# Mutations in a helical minibinder against an Actinomycetes ABM domain-containing protein

Target, an ABM domain-containing protein from Actinomycetes: MSAVVLPEPDADESGPYTHLGFAKAKPGHEEAVEELILGLVGPLRAESGCVEFHVHRDRADRSSFVIYEMFRSKAELEEHLGMQYVHDFRRDIQPHVEGPLRQQFLRMCSTHPAVGE

Starting binder, 92 residues: SKPIPNTQQQLNLVLDGLAEAMKAIEKNLKEKLTDKEIQEEASRLADEIMEKIDEILGGLFLLGVSPEIIEGHRQYAKEELVLHLEYVNDEV

Folding the sequences together gives this model.
Amino acid sequence: MSAVVLPEPDADESGPYTHLGFAKAKPGHEEAVEELILGLVGPLRAESGCVEFHVHRDRADRSSFVIYEMFRSKAELEEHLGMQYVHDFRRDIQPHVEGPLRQQFLRMCSTHPAVGE
Amino acid sequence: SKPIPNTQQQLNLVLDGLAEAMKAIEKNLKEKLTDKEIQEEASRLADEIMEKIDEILGGLFLLGVSPEIIEGHRQYAKEELVLHLEYVNDEV
């Protein structure tokens, strides 16, 4: 088991479930962190539950990365978090980051054009 | 009636504490101990770090965070600690 504790959707919530991950690379490890996070793009976007997945580097701080991921539901995000390649990523990134990735979970207040119609 | 941090803020408080503990201990170990001594200290370090995490979780409990959420945060933090210590042990 490798899942974070996921907040429940609100009772009246419909639409996709959004998660932000925040990685802080150790000095000199910025490219290694970027490479590892970019390695998630292929397998993650291939998951049927994935609506969007995007990797960002902070414009002012080259060591800070923001991972944007959106799944069709909380349950599908939970399935994603249990996958072996996600566990491998958590293991492989340990030498390169300043502690665990931080998390933020969001309720989408707008509708997504491909999902919530 | 008192404000309780939301679930992601709760998790991030735990992870901030974990990150601080990992950084401080990793620095002190590399400055003071041989690779063999680091490997021998791994279990003790895990216990020390989890004691610090349990202090943070105790604060969340007193603020009214449910035991189920606290245990989930604890398990996630423990998993991250184990992965980090495996990295440290592999480096020696």
């Amino acid at each position: 088991m490798s899942a974070v504790v996921l907040p429940e959707p609100d009772a009246d919530e419909s639409g996709p479930y959004t998660h932000l991950g925040f990685a802080k690379a150790k000095p000199g490890h910025e490219e290694a962190v970027e490479e590892l996070i970019l390695g998630l793009v292929g397998p993650l976007r291939a998951e049927s539950g994935c609506v969007e997945f995007h990797v960002h580097r902070d414009r002012a701080d080259r060591s800070s990365f923001v991972i944007y991921e959106m799944f069709r539901s909380k349950a599908e995000l939970e399935e994603h978090l249990g996958m072996q390649y996600v566990h491998d990523f958590r293991r492989d990134i340990q030498p390169h980051v300043e502690g665990p990735l931080r998390q933020q979970f969001l309720r989408m207040c707008s509708t997504h054009p491909a999902v919530g119609e | 009636s008192k404000p309780i941090p939301n679930t992601q803020q709760q998790l991030n408080l735990v992870l901030d504490g974990l990150a601080e503990a990992m950084k401080a201990i990793e620095k002190n170990l590399k400055e003071k101990l041989t690779d063999k001594e680091i490997q021998e200290e791994a279990s003790r370090l895990a216990d020390e770090i989890m004691e610090k995490i349990d202090e943070i979780l105790g604060g969340l409990f007193l603020l009214g965070v449910s035991p189920e959420i606290i245990e989930g945060h604890r398990q996630y933090a423990k998993e991250e600690l184990v992965l980090h210590l495996e990295y440290v042990n592999d480096e020696v």

The site comprises the target's N-terminal segment, a helix bearing Arg90 and Gln94, a loop around Pro100, and a strand from Arg102 to Phe105. Binder helix 1 follows the strand and loop, binder helix 4 faces the target helix, and both reach the N-terminal segment. All structures and binding outcomes described here are computed rather than measured.

Mutations always refer to the binder. Each variant is made from, and compared with, the working design: the best so far, initially the starting sequence.

## N12Y + D16Q + Y76D

This variant ranks far worse. In the working design, Asn12 hydrogen-bonds to the backbone of target Gln103, Asp16 forms a salt bridge with target Arg102, and Tyr76 lies against target Val4 and Arg90. The mutations enlarge the first, neutralize the second and replace the third with an acid. The variant cannot be placed reliably, and no single mutation can be blamed.

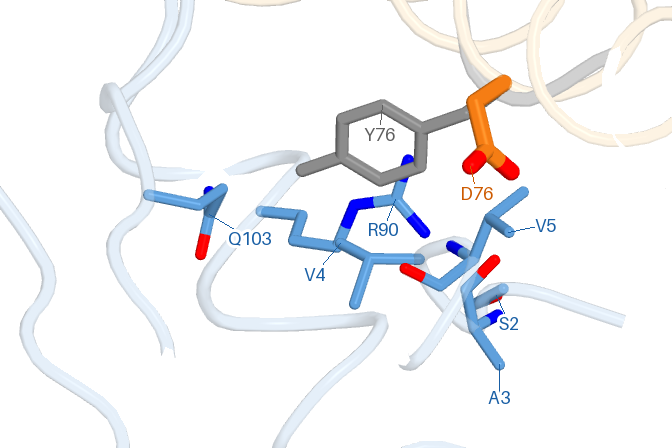
Y76D overlaid on the earlier pose near target Val4 and Arg90, with the old side chain gray, the new one orange and target residues blue. Dashes in these pictures mark polar contacts in a single prediction; the text follows the consensus of the predictions, so the two can differ.

## N12L

The predicted effect of N12L is strongly negative, and no dependable binding mode emerges. Leucine is close to asparagine in size, but its side chain cannot hydrogen-bond to the backbone of target Gln103. This suggests that polarity matters beside the strand.

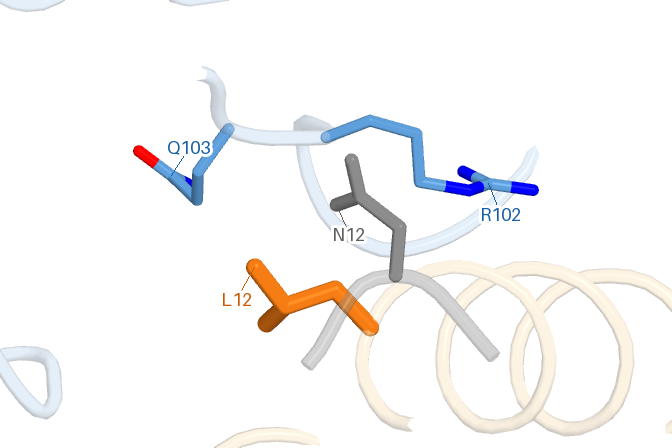
N12L overlaid on the earlier pose beside target Arg102 and Gln103.

## G72D

With G72D, the modelled interface deteriorates. Gly72, in helix 4, only grazes target Val5, whereas aspartate makes fuller contact. Elsewhere, binder Tyr76 loses contact with target Arg90, and binder Glu80 with target Pro100. A carboxylate against a nonpolar side chain is a plausible cost.

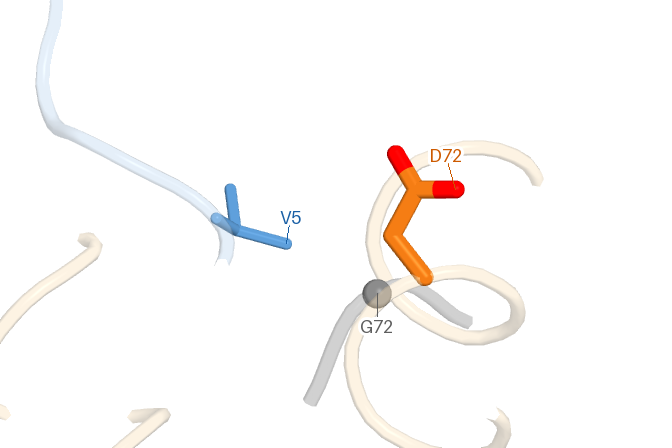
G72D next to target Val5.

## N12F

N12F is expected to reduce affinity sharply. An aromatic ring replaces the amide that meets target Arg102 and Gln103, and the binder's placement becomes uncertain. As with leucine, added hydrophobic surface appears to be no substitute for that amide.

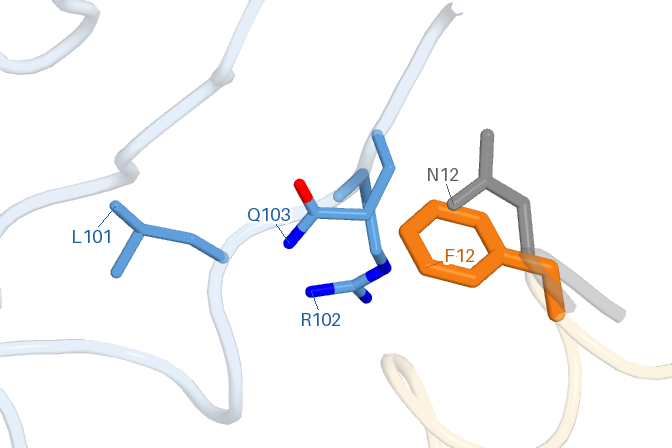
N12F superimposed on the earlier pose, with target Leu101, Arg102 and Gln103.

## Q8M + L11K + E80L

Together, these mutations have a large negative predicted effect. The working design's Gln8 hydrogen-bonds to the backbone of target Phe105, its Leu11 rests on target Val4 and Gln103, and its Glu80 pairs with target Arg90 and Gln94. The variant yields no trustworthy pose. Removing those polar groups or adding a charge beside the valine could each contribute.

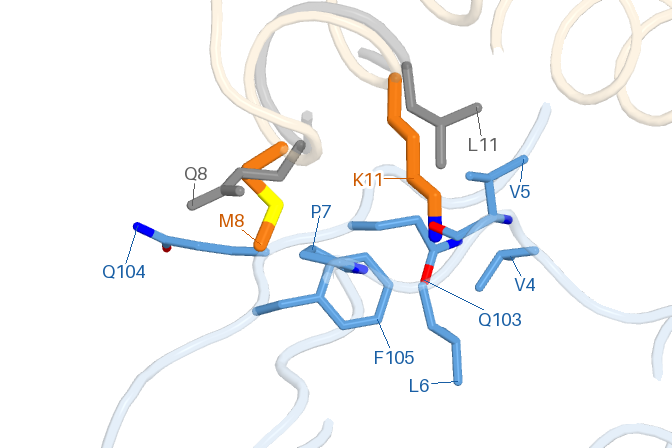
Q8M and L11K on the earlier pose, near target Val4, Gln103, Gln104 and Phe105.

## L11M + A19L + E79K

This combination ranks far worse, and its bound geometry is unresolved. Binder Glu79 forms a salt bridge with target Arg90, so lysine may turn attraction into repulsion. Leucine could also crowd the target's Pro100 loop, which binder Ala19 just brushes. Neither effect is separated from that of L11M.

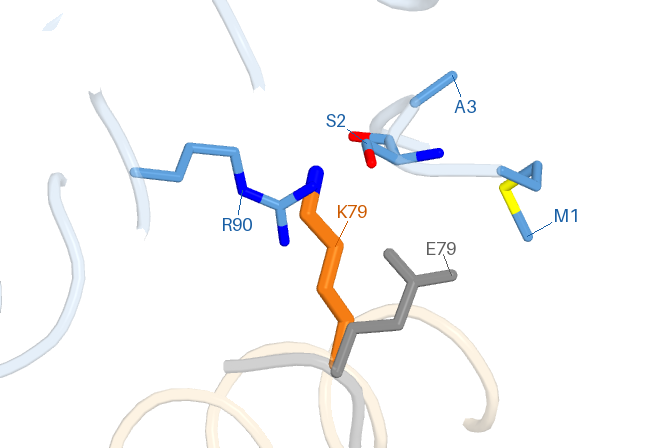
E79K on the earlier pose, near target Ser2 and Arg90.

## L11M + E79W + L83G

The modelled interface deteriorates severely, leaving no reliable pose. Alongside the conservative change at position 11, tryptophan removes the charge that pairs with target Arg90. Glycine deletes the Leu83 side chain, which covers target Arg90, Arg91 and Gln94, and may also destabilize helix 4.

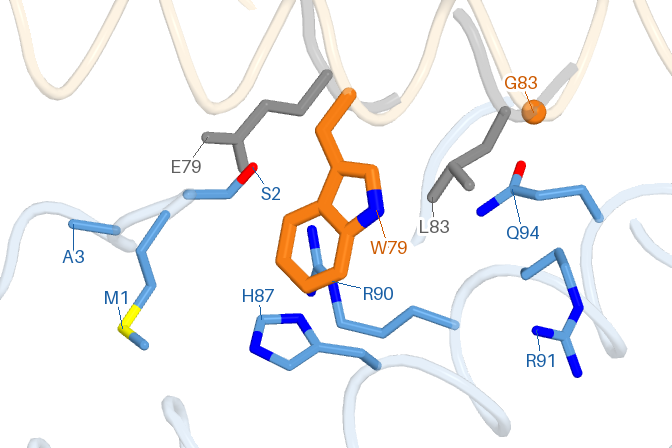
E79W and L83G with target Ser2, Arg90, Arg91 and Gln94.

## D16S + E80W + H84L

A large drop in affinity is expected for this variant. It removes the acids that pair with target Arg102 and Arg90, and makes binder position 84, at the fringe of target Gln94, nonpolar. The lost salt bridges are a likely cause, although the model is too uncertain to show new contacts.

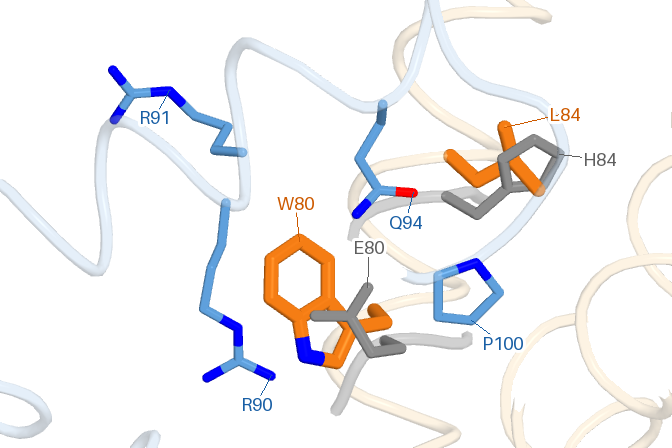
E80W and H84L overlaid on the earlier pose, near target Arg90, Gln94 and Pro100.

## H84N

H84N ranks worse. Asparagine gains a hydrogen bond to target Gln94, which histidine scarcely reaches, but binder Tyr87 loses its contact with that glutamine and binder Asn12 with target Arg102. The new bond apparently does not repay the packing lost elsewhere.

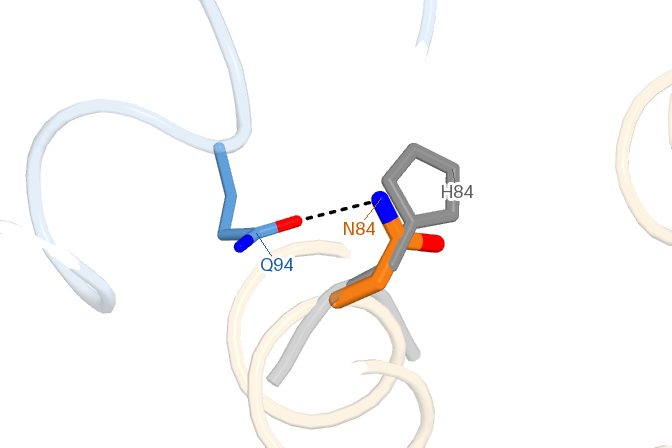
H84N beside target Gln94.

## P5A + I69F + H84K

Here the predicted effect is strongly negative, with no convincing placement. Binder Pro5 lies in a loop without lasting target contact, while Ile69 and His84 only skim target Val5 and Gln94, respectively. Such marginal contacts do not explain the result.

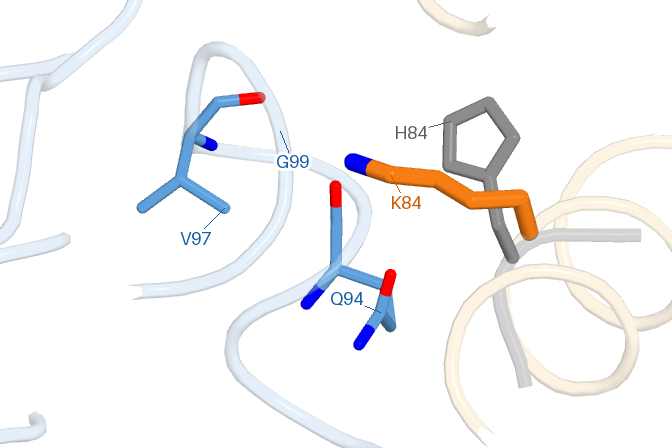
H84K on the earlier pose, with target Gln94, Val97 and Gly99.

## N12S

Serine at position 12 ranks far worse and leaves the pose undefined. It is polar but shorter than asparagine, and may not reach the backbone of target Gln103. Taken with leucine and phenylalanine, this suggests that the position favors asparagine's particular combination of shape and polarity.

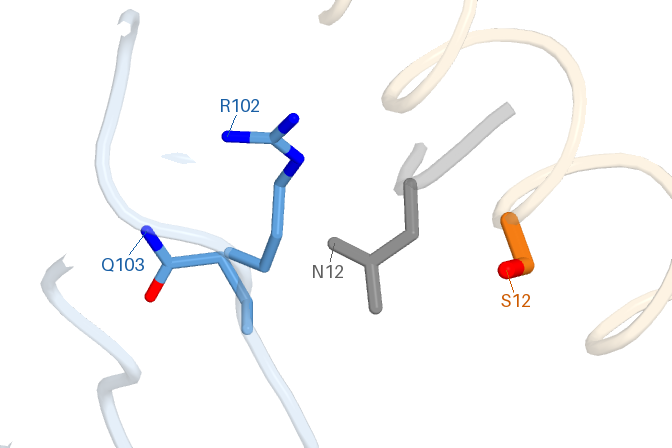
N12S superimposed on the earlier pose beside target Arg102 and Gln103.

## L11M + I69W + H73I

The predicted effect of this set is neutral, and it is not carried forward. Binder Trp69 spreads over target Val5, Leu6, Pro7 and Phe105, but Met11 and Ile73 make only glancing contacts where Leu11 and His73 sit firmly. Binder Thr7 also loses target Pro7, and Asn12 loses its contacts with the target strand. Gains and losses may cancel.

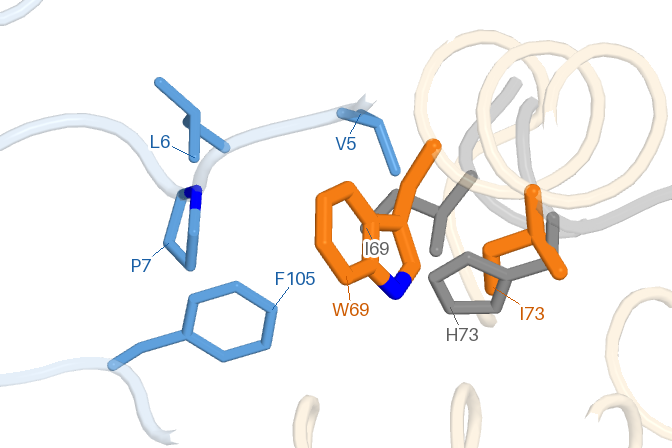
I69W and H73I with target Val5, Leu6, Pro7 and Phe105.

## T7L + Q75L + E80I

These mutations are expected to reduce affinity greatly. Binder Leu75 gains contact with target Ala3, but Leu7 gives up threonine's contacts with target Val5 and Pro7. Ile80 still meets target Pro100, without glutamate's salt bridge to Arg90 or hydrogen bond to Gln94. Binder Leu11 and Tyr76 also part from target Val4 and Arg90, respectively. The polar losses at position 80 probably contribute.

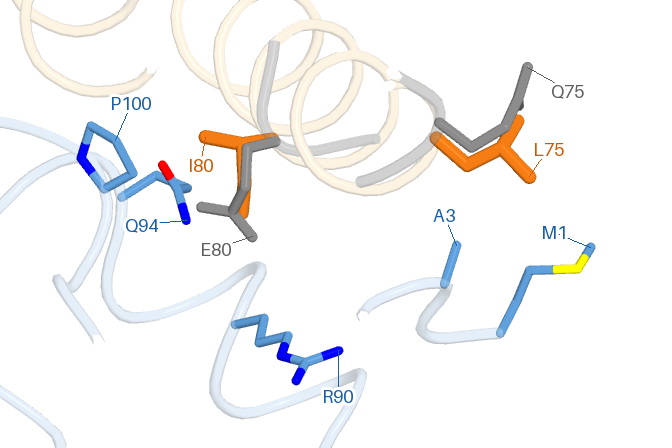
E80I and Q75L with target Ala3, Arg90, Gln94 and Pro100.

## Q8I + D16R + E80Q

In this variant the modelled interface deteriorates greatly, and no reliable arrangement remains. Isoleucine cannot reproduce binder Gln8's hydrogen bond to the backbone of target Phe105. Arg16 puts a like charge beside target Arg102, and Gln80 cannot form a salt bridge with target Arg90. Any of these could account for the decline.

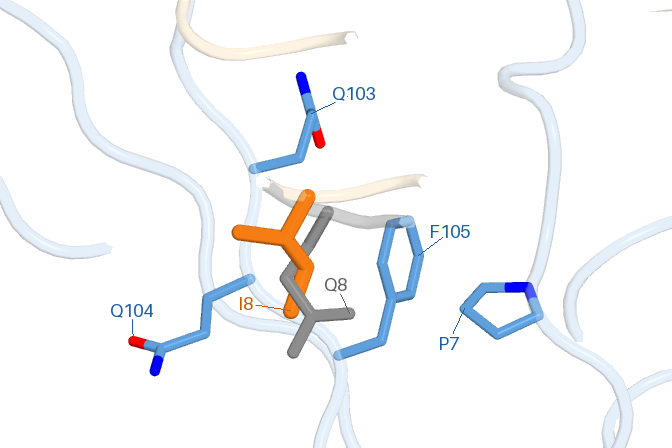
Q8I on the earlier pose, near target Gln103, Gln104 and Phe105.

## I69N

I69N ranks better and becomes the working design. Both isoleucine and asparagine make only faint contact with target Val5, so the contact changes lie elsewhere. Binder Gln8 gains a hydrogen bond to the backbone of target Gln103, binder Leu11 reaches target Phe105, and binder Glu79 hydrogen-bonds to target His87.

Meanwhile, Gln8 loses contact with target Gln104, and binder Asn12 releases target Arg102 and Gln103. A small shift in seating may be responsible. Because the design improves without Asn12's hydrogen bond, that bond alone may not explain the sensitivity of position 12.

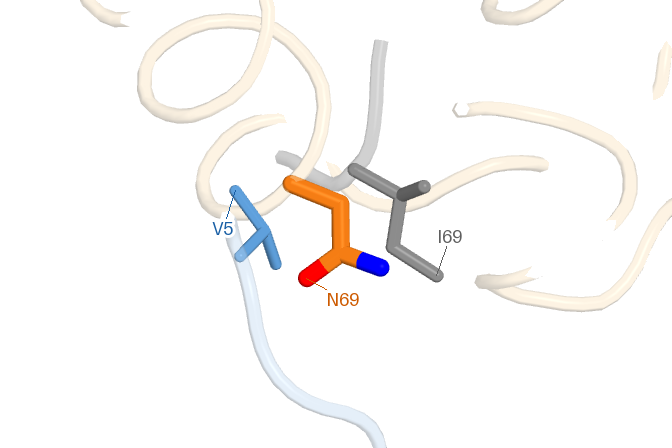
I69N next to target Val5.

## L15Y + K27E + H73F

Added to I69N, these mutations are expected to enhance affinity, and all are retained. Binder Tyr15 keeps leucine's contacts with target Pro100 and Arg102 and adds a hydrogen bond to the backbone of Gln103. Binder Phe73 rests on target Val5 as histidine does, offering a less polar ring. Position 27 has no persistent target contact before or after.

Elsewhere, binder Gln8 and Met22 regain target Gln104 and Pro100, respectively, while binder Thr7 loses target Val5 and binder Tyr76 loses target Arg90 and Gln103. The tyrosine's new bond is an attractive explanation, but no variant isolates it.

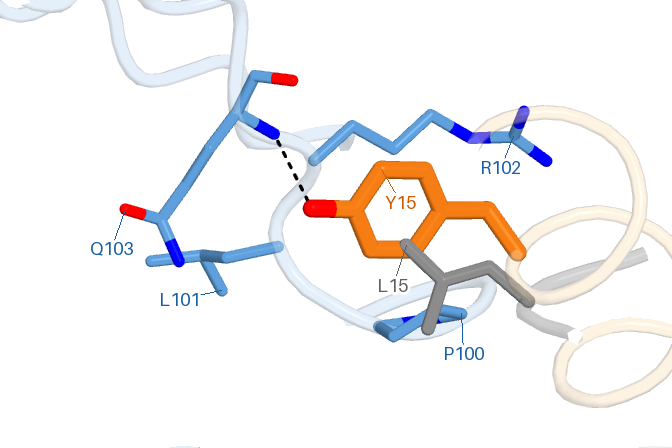
L15Y with target Pro100, Leu101, Arg102 and Gln103.

## I69N + L15Y + K27E + H73F: the resulting design

The best design overall carries these four mutations, ranks far better than the start and has a confidently predicted interface.

Final sequence: SKPIPNTQQQLNLVYDGLAEAMKAIEENLKEKLTDKEIQEEASRLADEIMEKIDEILGGLFLLGVSPENIEGFRQYAKEELVLHLEYVNDEV

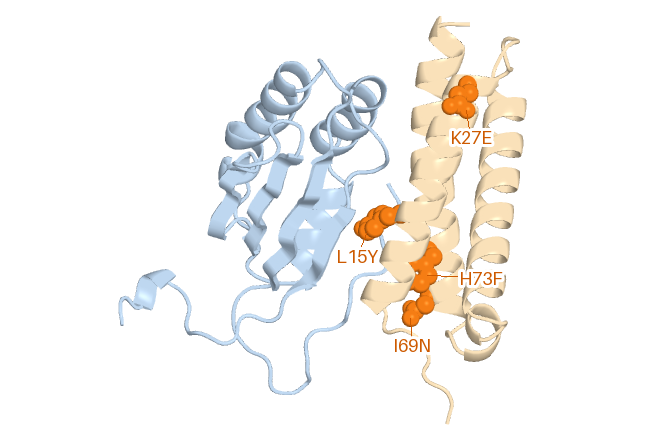
The whole final complex, with the target pale blue, the binder pale orange and side chains that differ from the start as orange spheres.

## What the predictions favor

Along the target strand, the predictions favor side chains that hydrogen-bond to backbone: binder Gln8 to target Gln103 and Phe105, and binder Tyr15 to Gln103. Asparagine remains the preferred residue among those tried at position 12, although its original contacts are absent from the final model.

The target's basic residues are met by acids, with binder Asp16 at Arg102, Glu26 at Lys26, and Glu79 and Glu80 at Arg90. Every variant altering position 16, 79 or 80 ranks far worse, though always with other mutations present.

Nonpolar and aromatic side chains supply the packing. Binder Leu11, Phe73 and Tyr76 cover target Val4 and Val5; binder Tyr15, Leu18 and Met22 surround target Pro100; and binder Leu83 and Tyr87 lie along the target helix. At the margins, the predictions prefer asparagine to isoleucine at binder position 69, and histidine to asparagine at 84.

They disfavor aspartate at position 72, replacement of Asn12, and combinations that remove or reverse the interfacial acids. A new local contact is best judged across the whole interface, since it can come at the expense of existing ones.